# Designing a minibinder against a Clostridium Lar family protein

The target is a restriction alleviation protein of the Lar family from Clostridium.

Target sequence: MIWIECIKSIASTGKAGKCPYCGNINTDYAHVKVDNENGYLDVWCNECKKMGHISRVRINKEIKNVINLDEVHKVIPKYEITY

Starting binder: GISLKEFLDSDELVKKIVDIVKKIIKNNPNLSHSDVVKIKVGGLTFYLPPDAGGKYELIARVRVPGGKEKAVMVIIDPNNLSADELKQLLKENQ

Folding the sequences together gives this model.
Amino acid sequence: MIWIECIKSIASTGKAGKCPYCGNINTDYAHVKVDNENGYLDVWCNECKKMGHISRVRINKEIKNVINLDEVHKVIPKYEITY
Amino acid sequence: GISLKEFLDSDELVKKIVDIVKKIIKNNPNLSHSDVVKIKVGGLTFYLPPDAGGKYELIARVRVPGGKEKAVMVIIDPNNLSADELKQLLKENQ
């Protein structure tokens, strides 16, 4: 999972950190809530236009950048998904 | 609404969601991950974000015992999807 350091950075700092492909910090993320307690995480680099998708993440009150499925088209860019 | 168990007991409803999913994918081959299609069948709501490698994530929002609503998320391959396979995937990922 090439995005693992970004995932760790989000959990520890609230920021996605460096892109695993280019090293640029122009990165972002969103947690997409699918039910009351669960969702998925998308993380992306705006320089490379690539993103990671992590299925089945826990959504709790401490999680930042939480959106609903109906908001995905407004928030999450149309980048290439990679693993 | 109906429970996931009630939905999966209906060969008609399961075949219907399989047929709709395949039709959406055939008609929309260039959707990105953030192009999440919403589908309503049999009182259940499904979401179909594209995944890597020509696969898709199917997200079913279902009522479970106790009056709660839960999502079941599975990865599907539209080239290898049948009603029986979808039943199995959804049962295993509850």
């Amino acid at each position: 999972m090439i995005w693992i350091e970004c995932i760790k950075s989000i959990a520890s700092t609230g920021k996605a950190g460096k892109c695993p492909y280019c090293g640029n910090i122009n990165t972002d993320y969103a947690h997409v809530k699918v039910d009351n307690e669960n969702g998925y995480l998308d993380v992306w680099c705006n320089e490379c236009k690539k993103m990671g998708h992590i299925s089945r993440v826990r959504i709790n009150k401490e999680i930042k950048n939480v959106i609903n499925l109906d908001e995905v088209h407004k928030v999450i860019p149309k980048y290439e998904i990679t693993y | 609404g109906i429970s996931l168990k009630e939905f999966l007991d209906s060969d008609e409803l399961v075949k219907k969601i399989v047929d709709i999913v395949k039709k959406i994918i055939k008609n929309n081959p260039n959707l990105s991950h953030s192009d999440v299609v919403k589908i309503k069948v049999g009182g259940l709501t499904f979401y179909l974000p594209p995944d890597a490698g020509g696969k898709y994530e199917l997200i079913a929002r279902v009522r479970v015992p106790g009056g709660k609503e839960k999502a079941v998320m599975v990865i599907i391959d539209p080239n290898n999807l049948s009603a029986d396979e979808l039943k199995q995937l959804l049962k295993e990922n509850q």

Every verdict on binding comes from a prediction about the interface, and the structures too are computed rather than measured.

## The binder's strands

What does Y47W/A71M do to the starting binder, our first working design? Binder Y47 rests on target L69, while A71 lies against target V34 and D35, making a backbone hydrogen bond to the latter.

Result: Predicted binding is greatly reduced, and the variant cannot be placed reliably. Either larger side chain may crowd the interface.

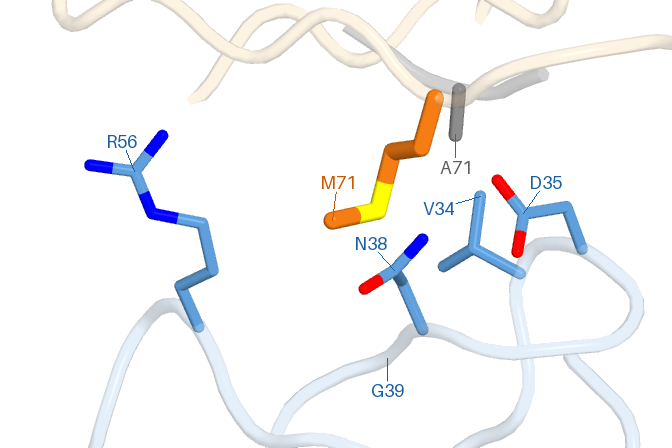
A71M near target V34, D35 and R56, with the old side chain gray, the new one orange and target residues blue. In every panel, a dashed line is a polar contact in that particular model; the text goes by what most predictions agree on, which may be fewer bonds.

How does E57R/K70L fare? Binder E57 hydrogen-bonds to target H53 and S55, and K70 only grazes target D35.

Result: The calculation strongly disfavors the pair and settles on no arrangement. Arginine cannot accept hydrogen bonds as glutamate does, a possible cause, though K70L may contribute.

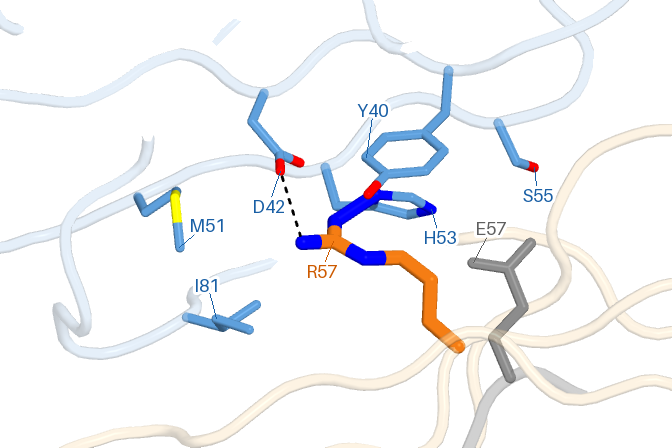
E57R near target D42, H53 and S55.

What follows from A52W/R61W? Binder A52 touches target Y83, and R61 hydrogen-bonds to the backbone of target V34.

Result: Predicted binding falls sharply, leaving no trustworthy model. Two rigid indole rings may be hard to accommodate, but their effects cannot be separated.

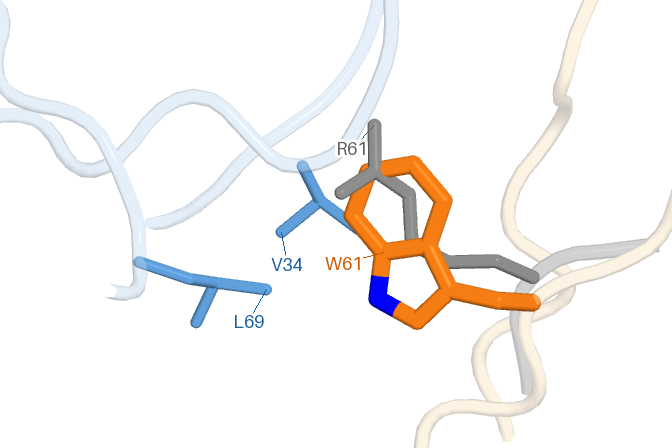
R61W near target V34 and L69.

And K38R/M73P? Binder K38 brushes target D70, while M73 leans on target V34 and makes a backbone hydrogen bond to target R56.

Result: This variant is heavily disfavored, its placement uncertain. Proline lacks an amide hydrogen and tends to disrupt strands, making it the likelier suspect.

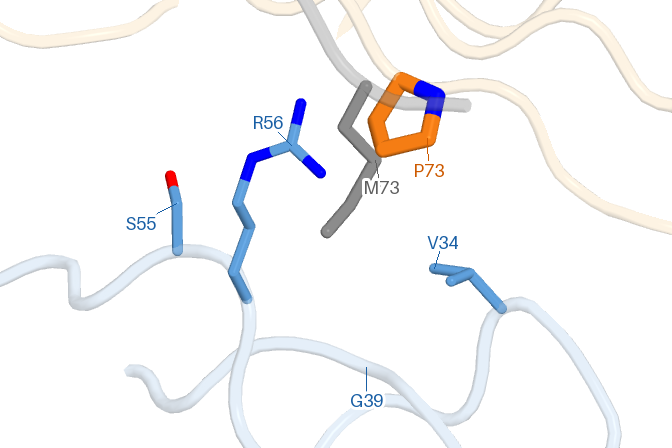
M73P near target V34, G39 and R56.

## The loop beside target K78

What happens with D35M/K70E? Binder D35 forms a salt bridge with target K78, and binder K70 sits at the fringe of the target's own D35.

Result: There is a large loss of predicted binding and no dependable complex. Methionine cannot keep the salt bridge, and glutamate could repel the target's aspartate.

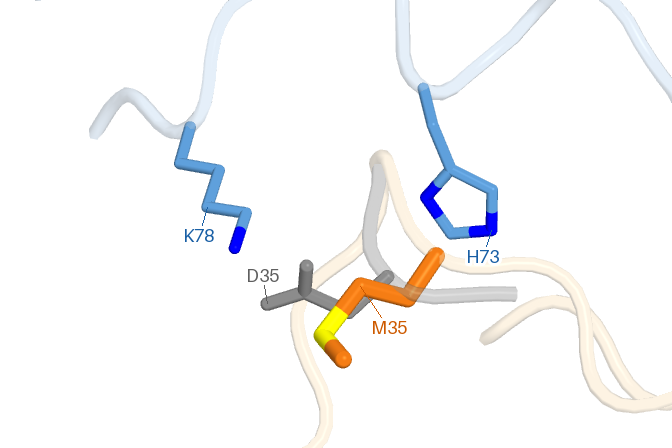
D35M near target H73 and K78.

What if the same edit at 70 comes as S34D/K70E? Binder S34 lies against target I76 and hydrogen-bonds to its backbone.

Result: Again the calculation strongly disfavors the variant and leaves its position unresolved. Aspartate may suit a backbone carbonyl poorly, or the shared K70E may explain both outcomes.

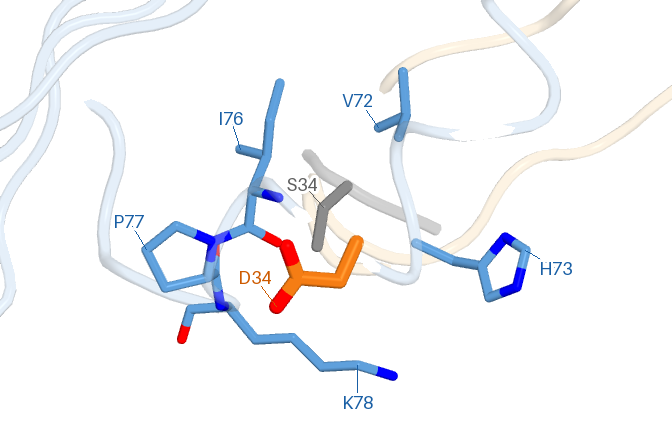
S34D, laid onto the earlier design's pose, near target I76, P77 and K78.

Where does S32G/D51E lead? Binder S32 touches target K78, and D51, on the second strand, hydrogen-bonds to target Y83.

Result: Predicted binding is reduced, with no convincing fit. Glycine might loosen the loop, or the longer acid might misplace its carboxylate. The starting binder remains the working design.

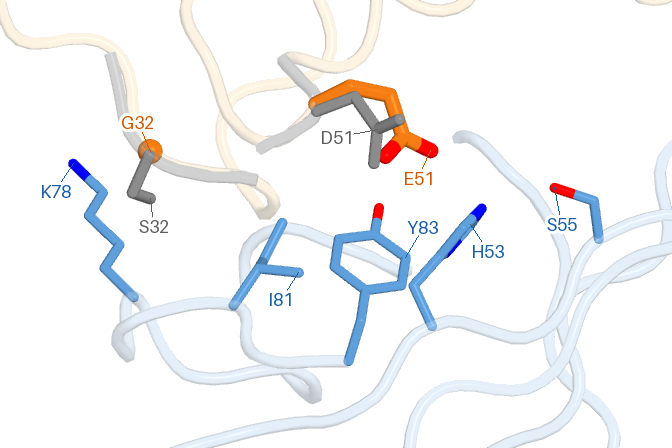
S32G/D51E near target H53, K78 and Y83.

## The third strand and the loop

What does V64L do alone? Binder V64, on the third strand, has no lasting contact with the target.

Result: Predicted binding is improved, and this becomes the working design. L64 also stays clear of the target. Binder E69 gains a backbone hydrogen bond to target N36, while R61 loses its bond to target V34. The effect seems indirect, and the contacts do not readily explain it.

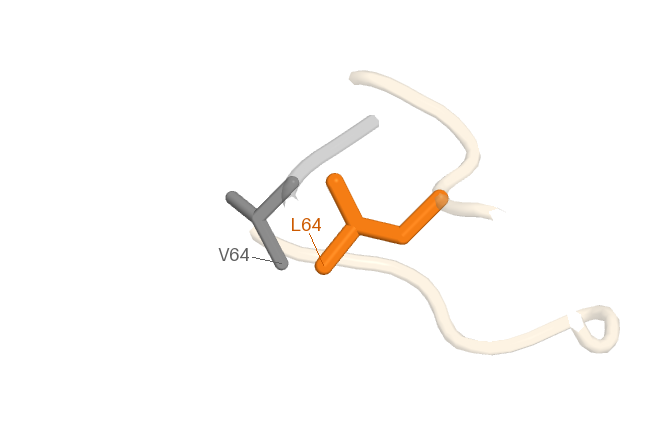
V64L, with the old binder laid onto the new pose and no target residue close enough to draw.

What about S34A, which removes the hydroxyl from the binder serine bonded to target I76?

Result: The calculation disfavors it. A34 touches target I76 and K78 but loses the hydrogen bond, and binder H33 no longer packs against target D42. The hydroxyl probably helps position the loop.

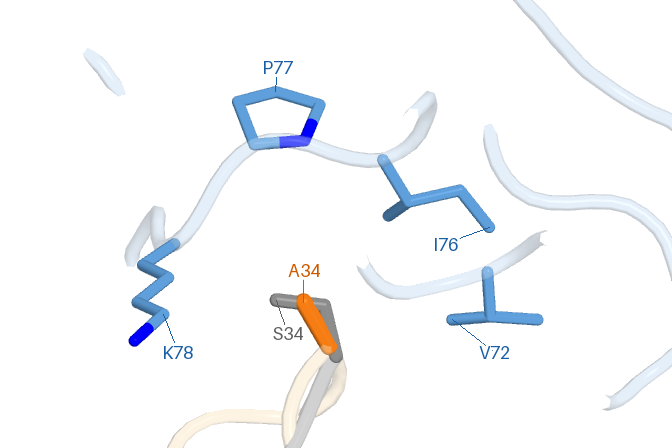
S34A near target I76, P77 and K78.

How does the loop respond to S32I, replacing the binder serine that touches target K78?

Result: Predicted binding drops steeply, and no reliable complex emerges. A branched, nonpolar side chain may be awkward at this spot.

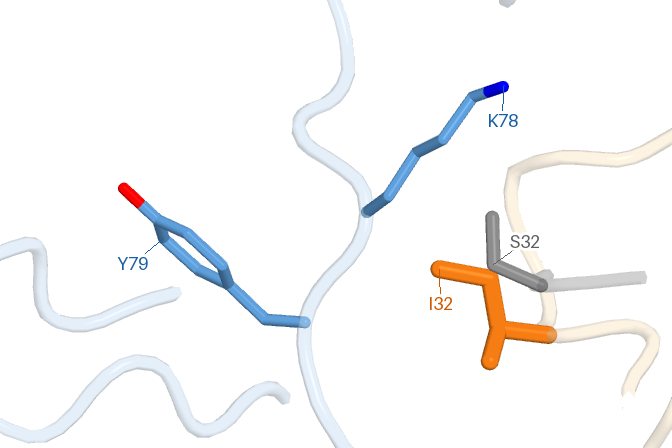
S32I near target K78 and Y79.

What comes of S34T/A71P? Binder S34 bonds to the backbone of target I76, and A71 to target D35 through its own backbone.

Result: The pair is strongly disfavored and cannot be positioned with confidence. Threonine keeps a hydroxyl but adds a branch, and proline may distort the strand, so either could be responsible.

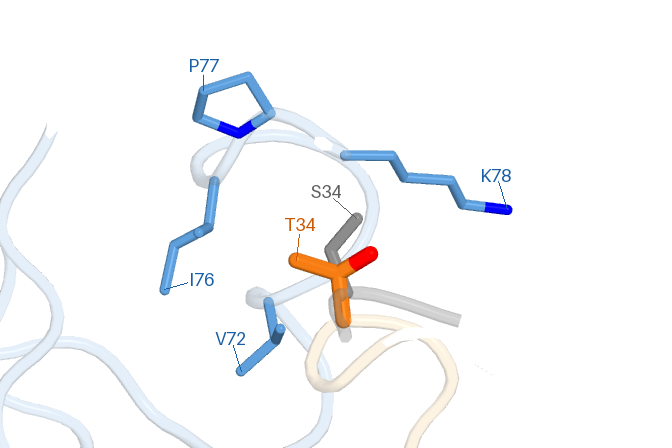
S34T near target V72, I76 and P77.

What of S34V/P50F? Besides the serine at target I76, this replaces binder P50, which just reaches target I81.

Result: Predicted binding is reduced, so V64L alone is still carried forward. V34 of the binder touches target V72, I76 and K78 without a hydrogen bond, and F50 remains marginal. Binder H33 trades its bonds to target D42 and H53 for one to the backbone of target P77, suggesting that the loop has shifted.

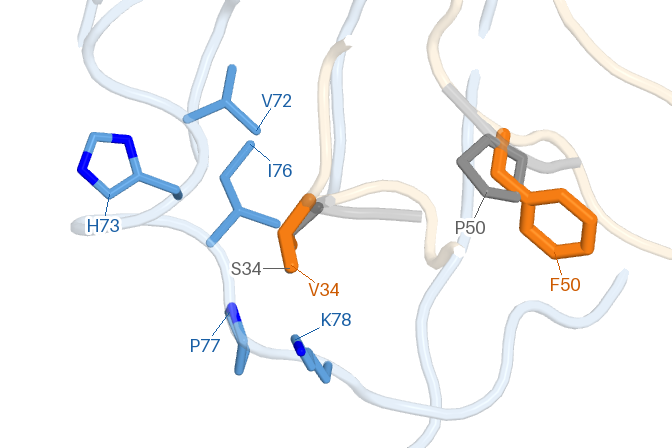
S34V/P50F near target V72, I76 and K78.

## The second strand and the loop around target H53

What does E12K/D51L bring? Binder E12 sits in a helix without steady target contact, and D51 hydrogen-bonds to target Y83.

Result: Predicted binding is greatly improved, and both edits join the working design. L51 packs against target H53, binder M73 gains target G39, and binder A52 leaves target Y83. A nonpolar side chain plausibly suits the histidine ring better than an acid does. K12 still makes no steady contact, but its charge reversal could share the credit.

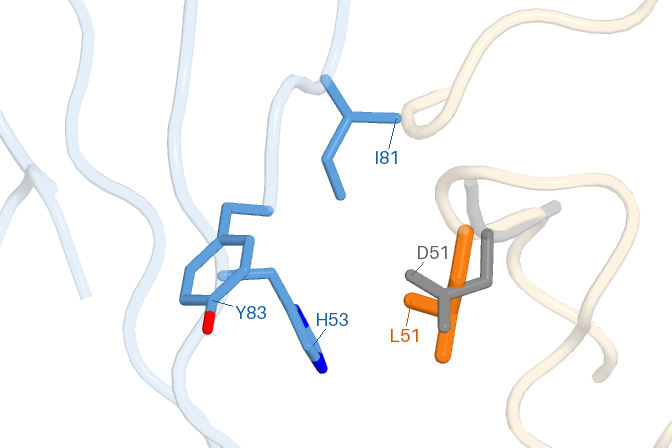
D51L near target H53, I81 and Y83.

What happens under S34A/L51A? Binder S34 now hydrogen-bonds to the backbone of target I76 and P77, and L51 covers target H53.

Result: The calculation strongly disfavors this variant. A34 touches target I76 without either bond, and A51 scarcely reaches target H53 and I81, although binder A52 regains target Y83. S34A alone cost less in an earlier design, hinting that the leucine's bulk also matters.

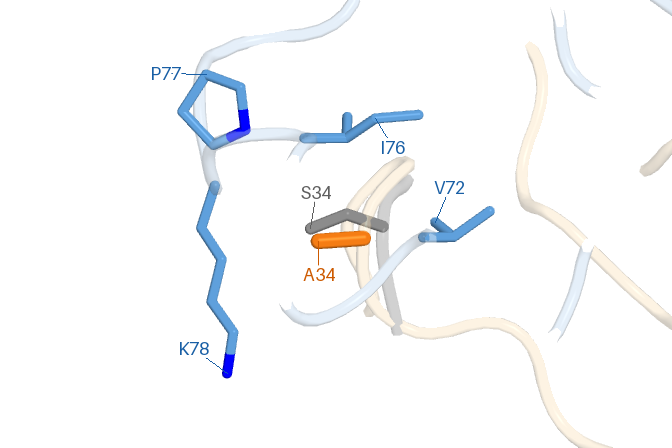
S34A near target V72, I76 and P77.

How about S32N/P49M? Binder S32 rests on target K78, and P49 only skims target Y40.

Result: The pair is favored by the calculation and enters the working design. N32 keeps target K78 and adds a hydrogen bond to the backbone of target Y79, while M49 packs against target Y40. Binder A52 exchanges target I81 for Y83. Both longer side chains seem to reach useful partners, but neither edit is tested alone.

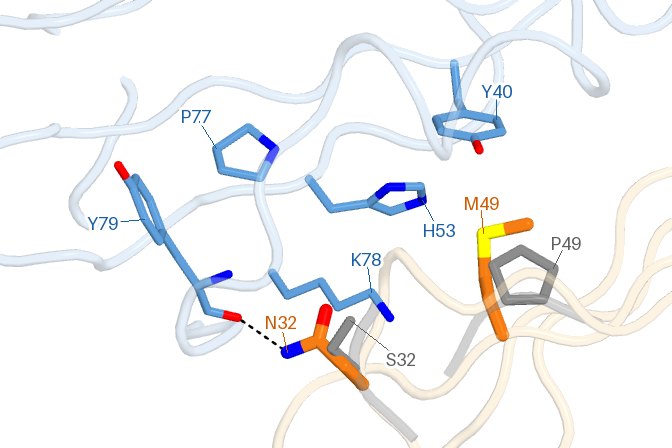
S32N/P49M near target Y40, K78 and Y79.

What is the effect of L51K/E69L? Binder L51 lies on target H53, and E69 makes a backbone hydrogen bond to target N36.

Result: Predicted binding is much reduced. L69 of the binder keeps that bond and adds contact with target D35, but K51 hardly meets target H53 and S55, and binder H33 loses its packing against target D42 and M51. The lost leucine contact at 51 is a plausible cause, though E69L is not cleared.

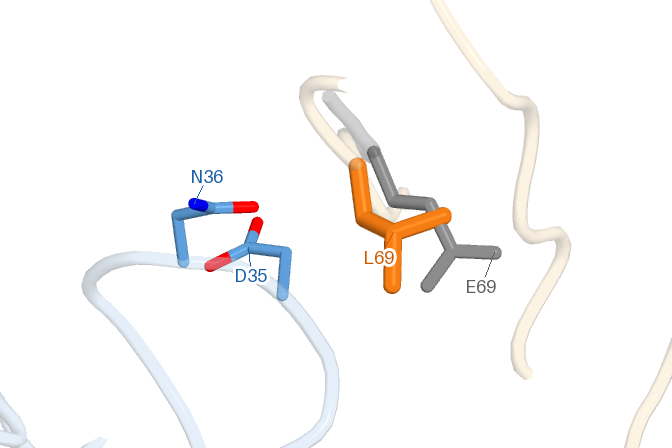
E69L near target D35 and N36.

What does H33F/S34G do? Binder H33 hydrogen-bonds to target D42 and H53 and packs against them, M51 and I81. Binder S34 touches target I76 and K78 and bonds to the backbone of P77.

Result: The variant is heavily disfavored by the calculation. F33 retains only target I81, G34 just brushes target V72, and binder N32 loses its bond to target Y79, though A52 regains target I81. Without histidine's nitrogens and serine's hydroxyl, the loop probably loses its anchoring.

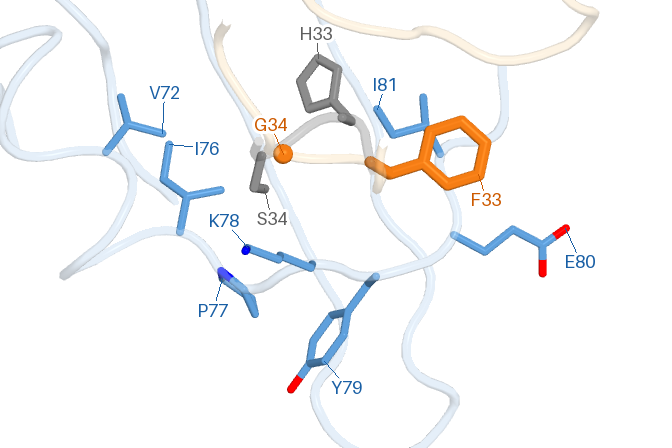
H33F/S34G near target V72, I76, K78 and I81.

## What the target asks of a binder

The best design carries E12K/S32N/P49M/D51L/V64L. Its predicted binding is greatly improved over the start, and its interface is modelled with confidence.

Final binder: GISLKEFLDSDKLVKKIVDIVKKIIKNNPNLNHSDVVKIKVGGLTFYLMPLAGGKYELIARVRLPGGKEKAVMVIIDPNNLSADELKQLLKENQ

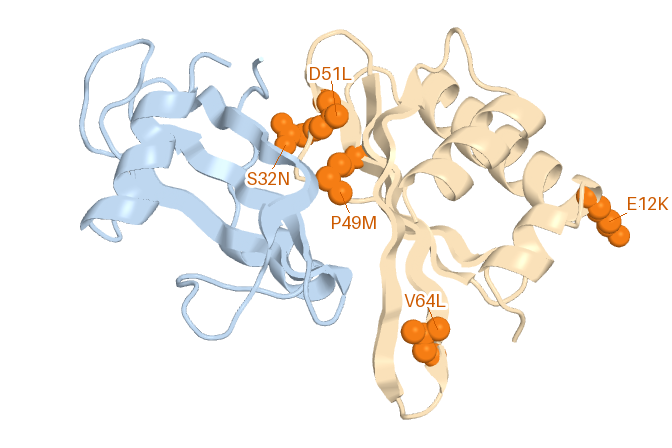
The whole final complex, with the target pale blue, the binder pale orange and side chains that differ from the start as orange spheres.

The predictions favor a polar binder loop: N32 bonding to the backbone of target Y79, H33 to target D42 and H53, S34 to the backbone of target P77, and D35 pairing with target K78. Single edits argue for serine over alanine at 34 and against isoleucine at 32.

On the strands, they favor nonpolar side chains, with binder M49 on target Y40, L51 on target H53, and I59, A71 and M73 around target V34. Polar contacts surround these: binder E57 with target H53 and S55, R61 with the backbone of target V34, K70 with target D35, and, from a helix, N93 with target R56. Leucine at binder position 64 helps without a steady contact.

The calculations discourage stripping the loop's hydrogen-bonding groups, alanine or a charge at binder position 51, proline at 71 or 73, tryptophan at 47, 52 or 61, and charge reversal at 57 or 70. Most of these warnings come from paired edits, so they apply more firmly to the combinations than to any one residue.